# Redesigning a nanobody against a bacterial STAS/SEC14 domain-containing protein

The target, a bacterial STAS/SEC14 domain-containing protein: MLEHGSFSMEINAQTLIIRCYGAWNIQTVIRMCQEYKEHVNSISDSPWACLVDFTQWELSTPEMWEHIDELNEWGNANNQKFEAVVCSLSIQKHLMEISHDVLTNVDARFFDNLTQAYEWLDEVGVYQQ

The starting nanobody, numbered sequentially along its chain: QVQLAESGGGLVQPGGSLRLSCSASGGISGIVVMGWYRQAPGKQRELVASIKGYGGGRTNYADSVKGRFTISRDNVEKRVYLEMNNLKPEDTAVYYCNALTSLAQYWGQGTQVTVSS

Modelled complex:
Amino acid sequence: MLEHGSFSMEINAQTLIIRCYGAWNIQTVIRMCQEYKEHVNSISDSPWACLVDFTQWELSTPEMWEHIDELNEWGNANNQKFEAVVCSLSIQKHLMEISHDVLTNVDARFFDNLTQAYEWLDEVGVYQQ
Amino acid sequence: QVQLAESGGGLVQPGGSLRLSCSASGGISGIVVMGWYRQAPGKQRELVASIKGYGGGRTNYADSVKGRFTISRDNVEKRVYLEMNNLKPEDTAVYYCNALTSLAQYWGQGTQVTVSS
Repeated sequence: MLEHGSFSMEINAQTLIIRCYGAWNIQTVIRMCQEYKEHVNSISDSPWACLVDFTQWELSTPEMWEHIDELNEWGNANNQKFEAVVCSLSIQKHLMEISHDVLTNVDARFFDNLTQAYEWLDEVGVYQQ
Repeated sequence: QVQLAESGGGLVQPGGSLRLSCSASGGISGIVVMGWYRQAPGKQRELVASIKGYGGGRTNYADSVKGRFTISRDNVEKRVYLEMNNLKPEDTAVYYCNALTSLAQYWGQGTQVTVSS
């Protein structure tokens, strides 16, 4: 089955930025989880952060969330210390709040916009503006 | 279409127990999590307990209820329960069943729980 929806990733200092677009099927989720780990491996020897940009994301298939739990367990066990999430829909925030239940070592926060998220990540020393 | 129906609320003395039940009708699919929220007068609605609809059914609890409340679901995910023990006056609230799919959130109409002597 072909991928639906898309994402892009980049590293700034100790922050992985993931920008999500459209509605995702399971193929996109699986590739995202693989690429996430590939990017983070370059910074995971020290405390790192993830910025999740859902401002252009719609939603996904329900199967996504078991994969996200596994990814979050991995991050929690591999020096993730911060997560910033910017949502455009209340259901996106609710789903992410549920997924954060496995992040026992991570300070996870939601922001109204990307500017606020960047400011926080800079303040905690993992992002350079 | 999809409806959540709560039952089991009522008036109970401090230290008592209640069991809330919630059933989902209308062919709900793609459930990511089901759970219970509560809202006391003048306060915001808060999570009480949740249980995921996949894997082994990972549970999560508000700190204020840990050790006293237990959430569970039946094997076919048509019903979720909240066992409430050692109830305190501060547990008084309307309790709402909640189901979250990957596309939508559903709420029940609520059931009143009152803990008073």

All structures and outcomes here came from computational prediction, and real binding may differ.

1. The first substitution was V33L, in the binder's CDR1, where valine packed against the target's I98. Predicted binding paralleled that of the starting design, which remained the running best. Leucine met the same residue, so its extra carbon apparently added little.

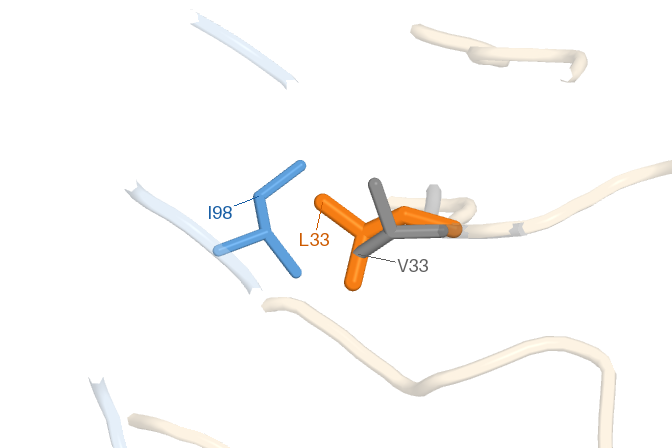
V33L beside the target's I98, with the old side chain in gray, the new one in orange and the target in blue. Here and below, any dashes link polar atoms that lie close in one sampled model; the text follows the consensus of the predictions, so the two can differ.

2. In CDR3, L100R replaced a leucine that lay against the target's I91, H94 and L95. The binder was expected to grip far more loosely than the running best. No reliable pose emerged, plausibly because this largely hydrophobic patch offered nothing to compensate a buried charge.

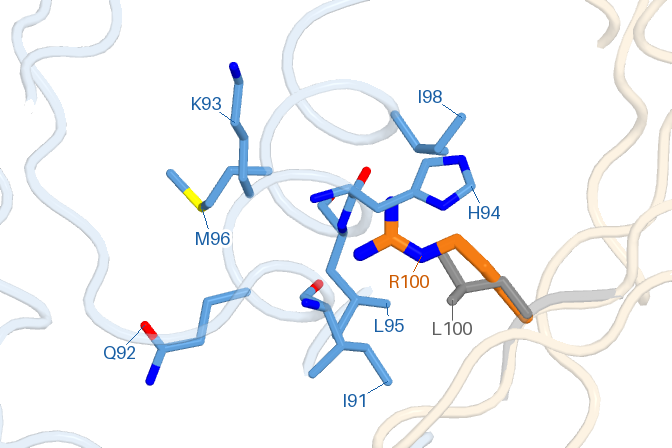
L100R, overlaid on the earlier design's pose, near target residues including I91, H94 and L95.

3. V32R put arginine at a CDR1 position where valine touched the target's W65 and L95. On this prediction, binding became much weaker. The variant could not be placed with confidence, and a long, charged side chain probably suited those nonpolar neighbors poorly.

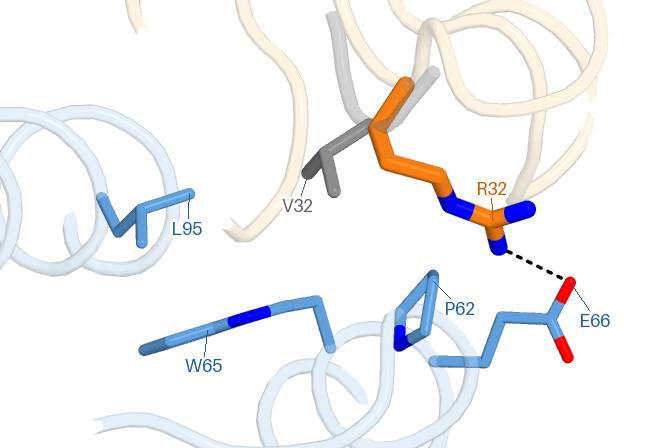
V32R with the target's P62, W65, E66 and L95.

4. L100W swapped the leucine on the target's I91, H94 and L95 for tryptophan. The computed effect on binding was strongly negative. The ring kept I91 and H94, even hydrogen bonding to the latter, but lost L95. The binder's L103 also left the target's L59, and its Q105 lost a hydrogen bond to H94. Hydrophobicity alone was evidently not enough, and the bulk may have displaced the loop.

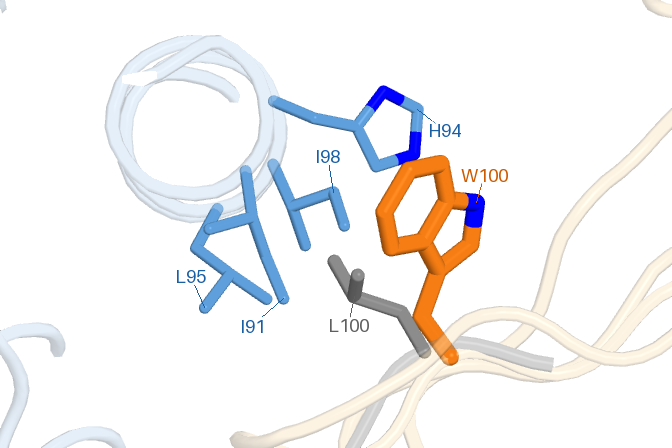
L100W with the target's I91, H94, L95 and I98.

5. G30A added a methyl group to a CDR1 glycine that only grazed the target's P62. The modelled binder ended up binding about as well as before, and glycine stayed. Alanine likewise only brushed P62, and a few contacts lost elsewhere had no evident cost.

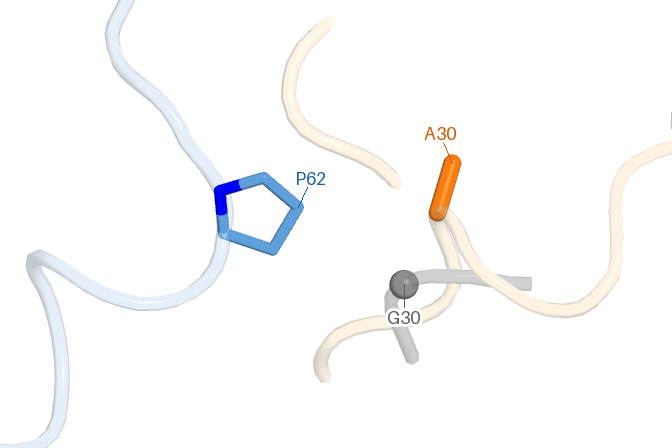
G30A near the target's P62.

6. Y54V shortened a CDR2 tyrosine that packed against the target's W65, E66 and D69 and hydrogen bonded to D69 and the backbone of W65. The predicted complex was looser than with the running best. Valine retained only the E66 contact, presumably because it lacked both the ring's reach and its hydroxyl.

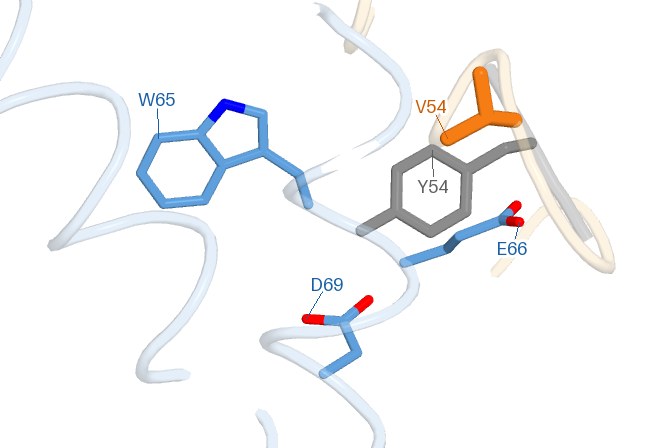
Y54V with the target's W65, E66 and D69.

7. T101L changed a CDR3 threonine that made only glancing contact with the target's I91 and L95. The variant's predicted binding underperformed the running best. Leucine got no better purchase. The binder's S102 shifted from the target's P62 to L59, while its Y54 and L100 each lost a contact. The same losses had been harmless with G30A, so the contacts did not explain the decline.

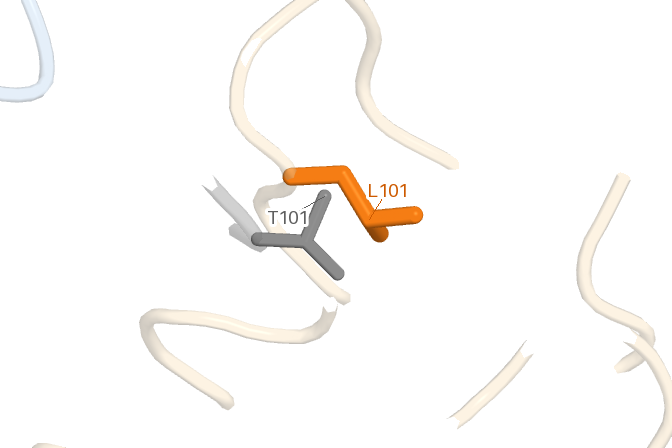
T101L, with no target residue close enough to be drawn.

8. G55N gave a side chain to a CDR2 glycine that skimmed the target's E66. The binder was expected to grip more tightly, and this variant became the running best. Asparagine packed against the target's D69 and hydrogen bonded to it, while the binder's K52 gained contact with the target's I98. An amide is a good donor to a carboxylate, and these gains seemingly outweighed the loss of the binder's Y54 bond to D69 and its V32 packing on W65 and L95.

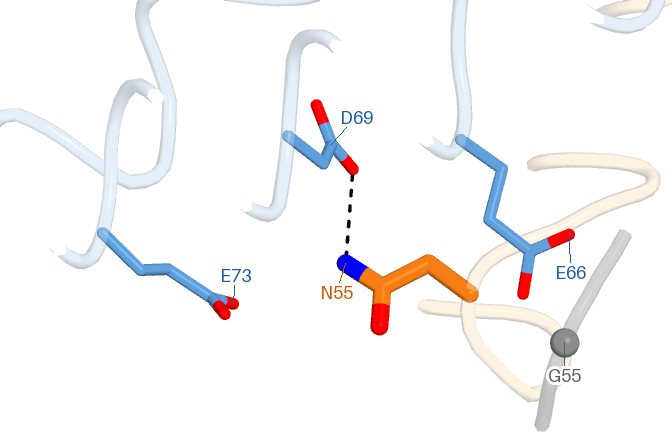
G55N with the target's E66, D69 and E73.

9. S102N altered a CDR3 serine that hydrogen bonded to the backbone of the target's S60 and rested on P62. On this prediction, binding was essentially no different, so serine stayed. Asparagine bonded to the target's S60 and T61 backbones and to W65, but the binder's L103 lost its hold on L59. The gains and losses may have cancelled.

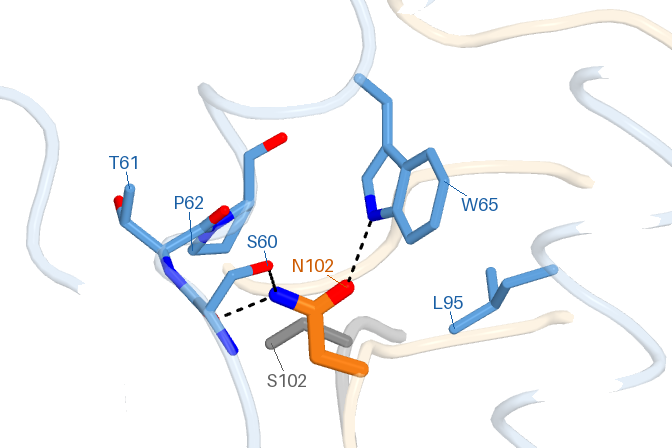
S102N with target residues including S60, T61, P62 and W65.

10. L100T, S102L, L103F and Q105Y changed CDR3 together. The old residues had contacted the target's H94 and L95 (from L100), S60 and P62 (from S102), L59 (from L103) and H94 (from Q105). The computed effect on binding was severely negative, with no trustworthy pose. Shrinking L100 and removing the serine hydroxyl were both plausible causes, but no single substitution could be blamed.

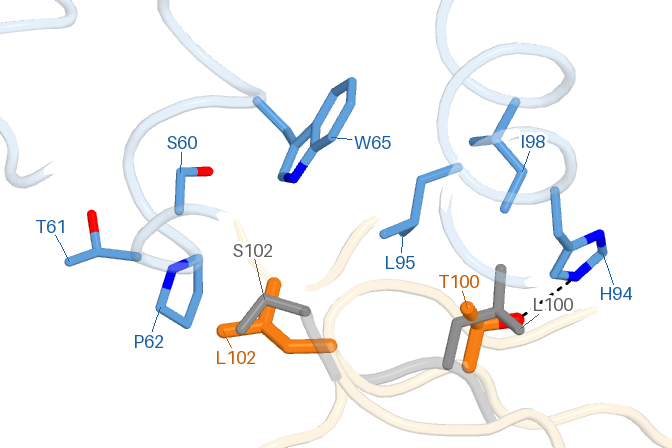
S102L and L100T with target residues including S60, P62, H94 and L95.

11. V32L lengthened the CDR1 valine, which in the running best lay against the target's P62. The modelled binder ended up binding better, and the substitution was carried forward. Leucine kept P62 and reached W65, suggesting that a little more hydrocarbon filled the space well. The binder's framework N60 also met the target's D101 and its Q105 packed against H94, although its K52 lost I98 and its S102 lost the bond to S60.

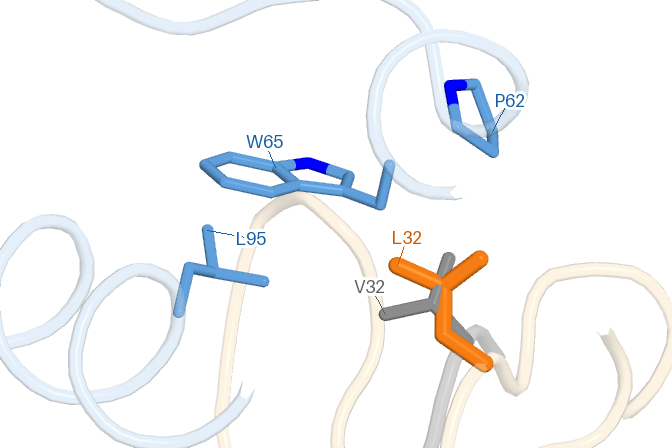
V32L with the target's P62, W65 and L95.

12. Y54K replaced the tyrosine, now resting on the target's W65 and E66, with lysine. The predicted complex was far looser than with the running best. Despite the acidic surroundings, lysine scarcely reached E66, and the binder's N55 lost its packing on the target's D69 and a hydrogen bond to E73. A complementary charge seemed a poor substitute for the ring.

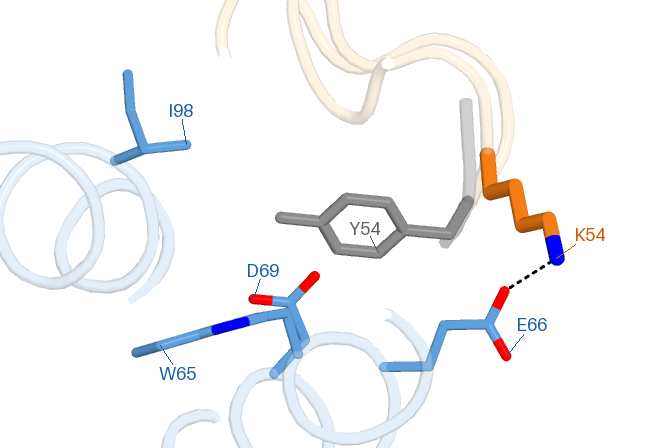
Y54K with the target's W65, E66, D69 and I98.

13. Y54W tried a larger ring in place of the same tyrosine on the target's W65 and E66. The variant's predicted binding fell far short of the running best. Yet tryptophan packed against W65, E66, D69 and I98, and hydrogen bonded to D69 and the W65 backbone. With both gains and losses elsewhere, the contacts offered no clear explanation. Taken with valine and lysine, the result suggested a site particular about tyrosine's size and shape.

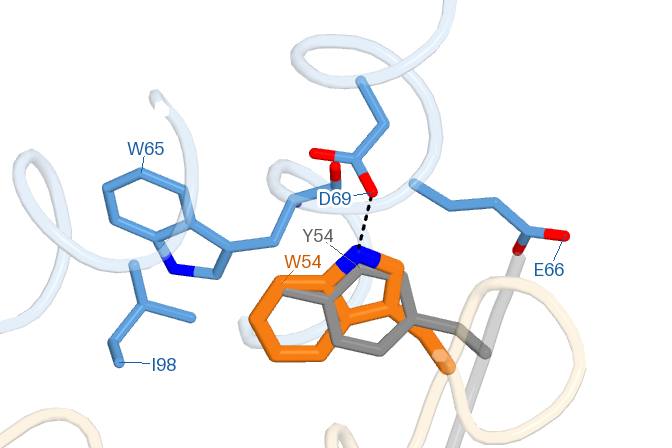
Y54W with the target's W65, E66, D69 and I98.

14. K52R, Y54M, S102F and L103D came together. In CDR2, K52 had formed salt bridges with the target's D69 and D101, and Y54 had covered W65 and E66. In CDR3, S102 had touched the target's P62, and L103 its L59. The binder was expected to grip much more loosely. Arginine kept both bridges and phenylalanine met L59 and P62, but methionine lost W65, aspartate lost L59, and the binder's N55 let go of D69 and E73. Losing tyrosine was a reasonable suspect, though it was not isolated.

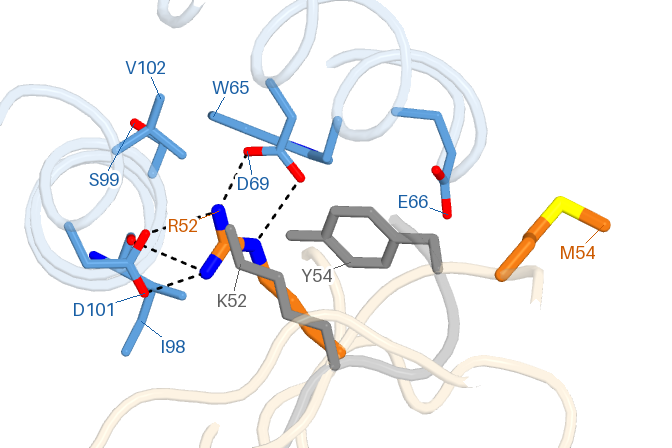
K52R and Y54M with target residues including W65, E66, D69, I98 and D101.

15. V33W, Y54I, T101M and Q105L spanned all three binding loops. V33 had touched the target's I98, Y54 had lain on W65 and E66, T101 had grazed I91 and L95, and Q105 had packed and hydrogen bonded with H94. On this prediction, binding became far weaker, and no dependable pose was found. Changes at 54 and 101 had already hurt separately, but their shares here were unknown.

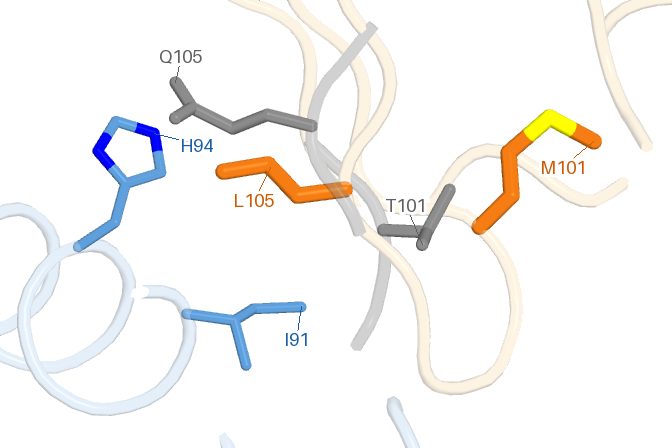
Q105L and T101M with the target's I91 and H94.

16. Q105V removed the CDR3 glutamine that lay against the target's H94 and hydrogen bonded to it. The computed effect on binding was roughly neutral, and glutamine stayed. Valine packed against both I91 and H94, so nonpolar contact apparently could stand in for the hydrogen bond.

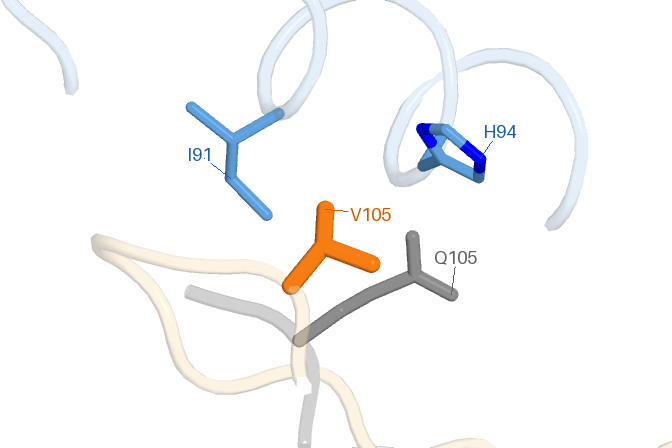
Q105V with the target's I91 and H94.

17. K52R, G56K, S102N and L103T were combined. K52 had bridged the target's D69 and D101, G56 in CDR2 had made no lasting contact, S102 had touched P62, and L103 had touched L59. The modelled binder ended up binding better, and all four entered the running best. Arginine kept both salt bridges, packed against I98 and hydrogen bonded to its backbone, as its broad guanidinium group is well equipped to do. Asparagine held P62 and bonded to the S60 backbone. Lysine found no steady partner, and threonine only brushed L59 and I91. The credit belonged to the group, since S102N alone had earlier been neutral and K52R had also appeared in a much poorer variant.

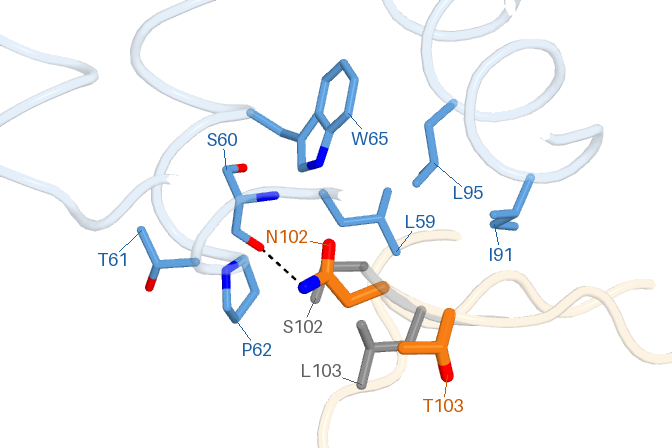
S102N and L103T with target residues including L59, S60, P62 and I91.

18. L32R exchanged the CDR1 leucine, now packed against the target's P62, for arginine. The predicted complex was much looser than with the running best. Arginine kept P62, bonded to its backbone and formed a salt bridge with E66, while the binder's L100 moved from the target's L95 to I98. As with V32R, the likely problem was a long, charged residue at a nonpolar site, which even a salt bridge did not offset.

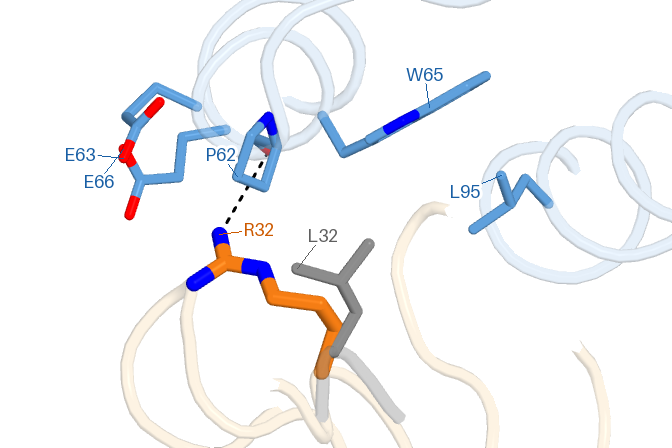
L32R with target residues including P62, W65, E66 and L95.

The best design overall came from variant 17 and carried V32L, K52R, G55N, G56K, S102N and L103T. It had a confidently modelled interface and was predicted to bind far better than the starting nanobody.

Its sequence: QVQLAESGGGLVQPGGSLRLSCSASGGISGILVMGWYRQAPGKQRELVASIRGYNKGRTNYADSVKGRFTISRDNVEKRVYLEMNNLKPEDTAVYYCNALTNTAQYWGQGTQVTVSS

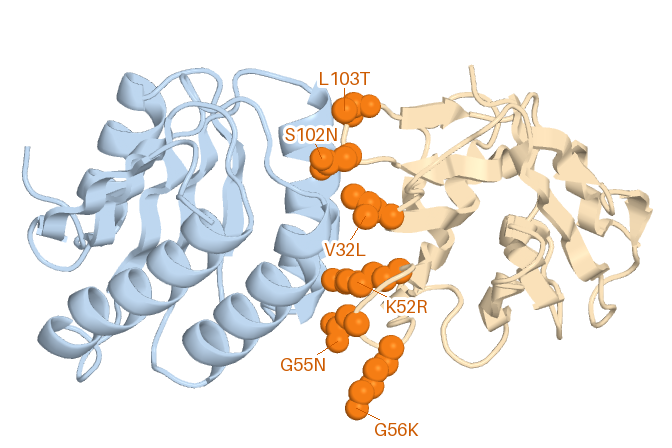
The final complex, with the target in pale blue, the binder in pale orange and side chains that differ from the start as orange spheres.

Against this target, the predictions favored medium-sized aliphatic side chains on the nonpolar patches: leucine at binder position 32 against the target's P62, valine or leucine at 33 against I98, and leucine at 100 against H94 and L95. They favored tyrosine at 54, over W65 and E66. The target's acidic residues were best met by positive charges and hydrogen bond donors, with the binder's R52 bridging D69 and D101, its R58 pairing with D101, and its N55 bonding to D69.

The edges were more forgiving. Serine or asparagine suited binder position 102, beside the target's S60 backbone, and glutamine or valine suited 105, beside H94. The predictions argued against arginine at 32 or 100, tryptophan at 100, leucine at 101 and every replacement tried for Y54, even where the new side chain made more contacts.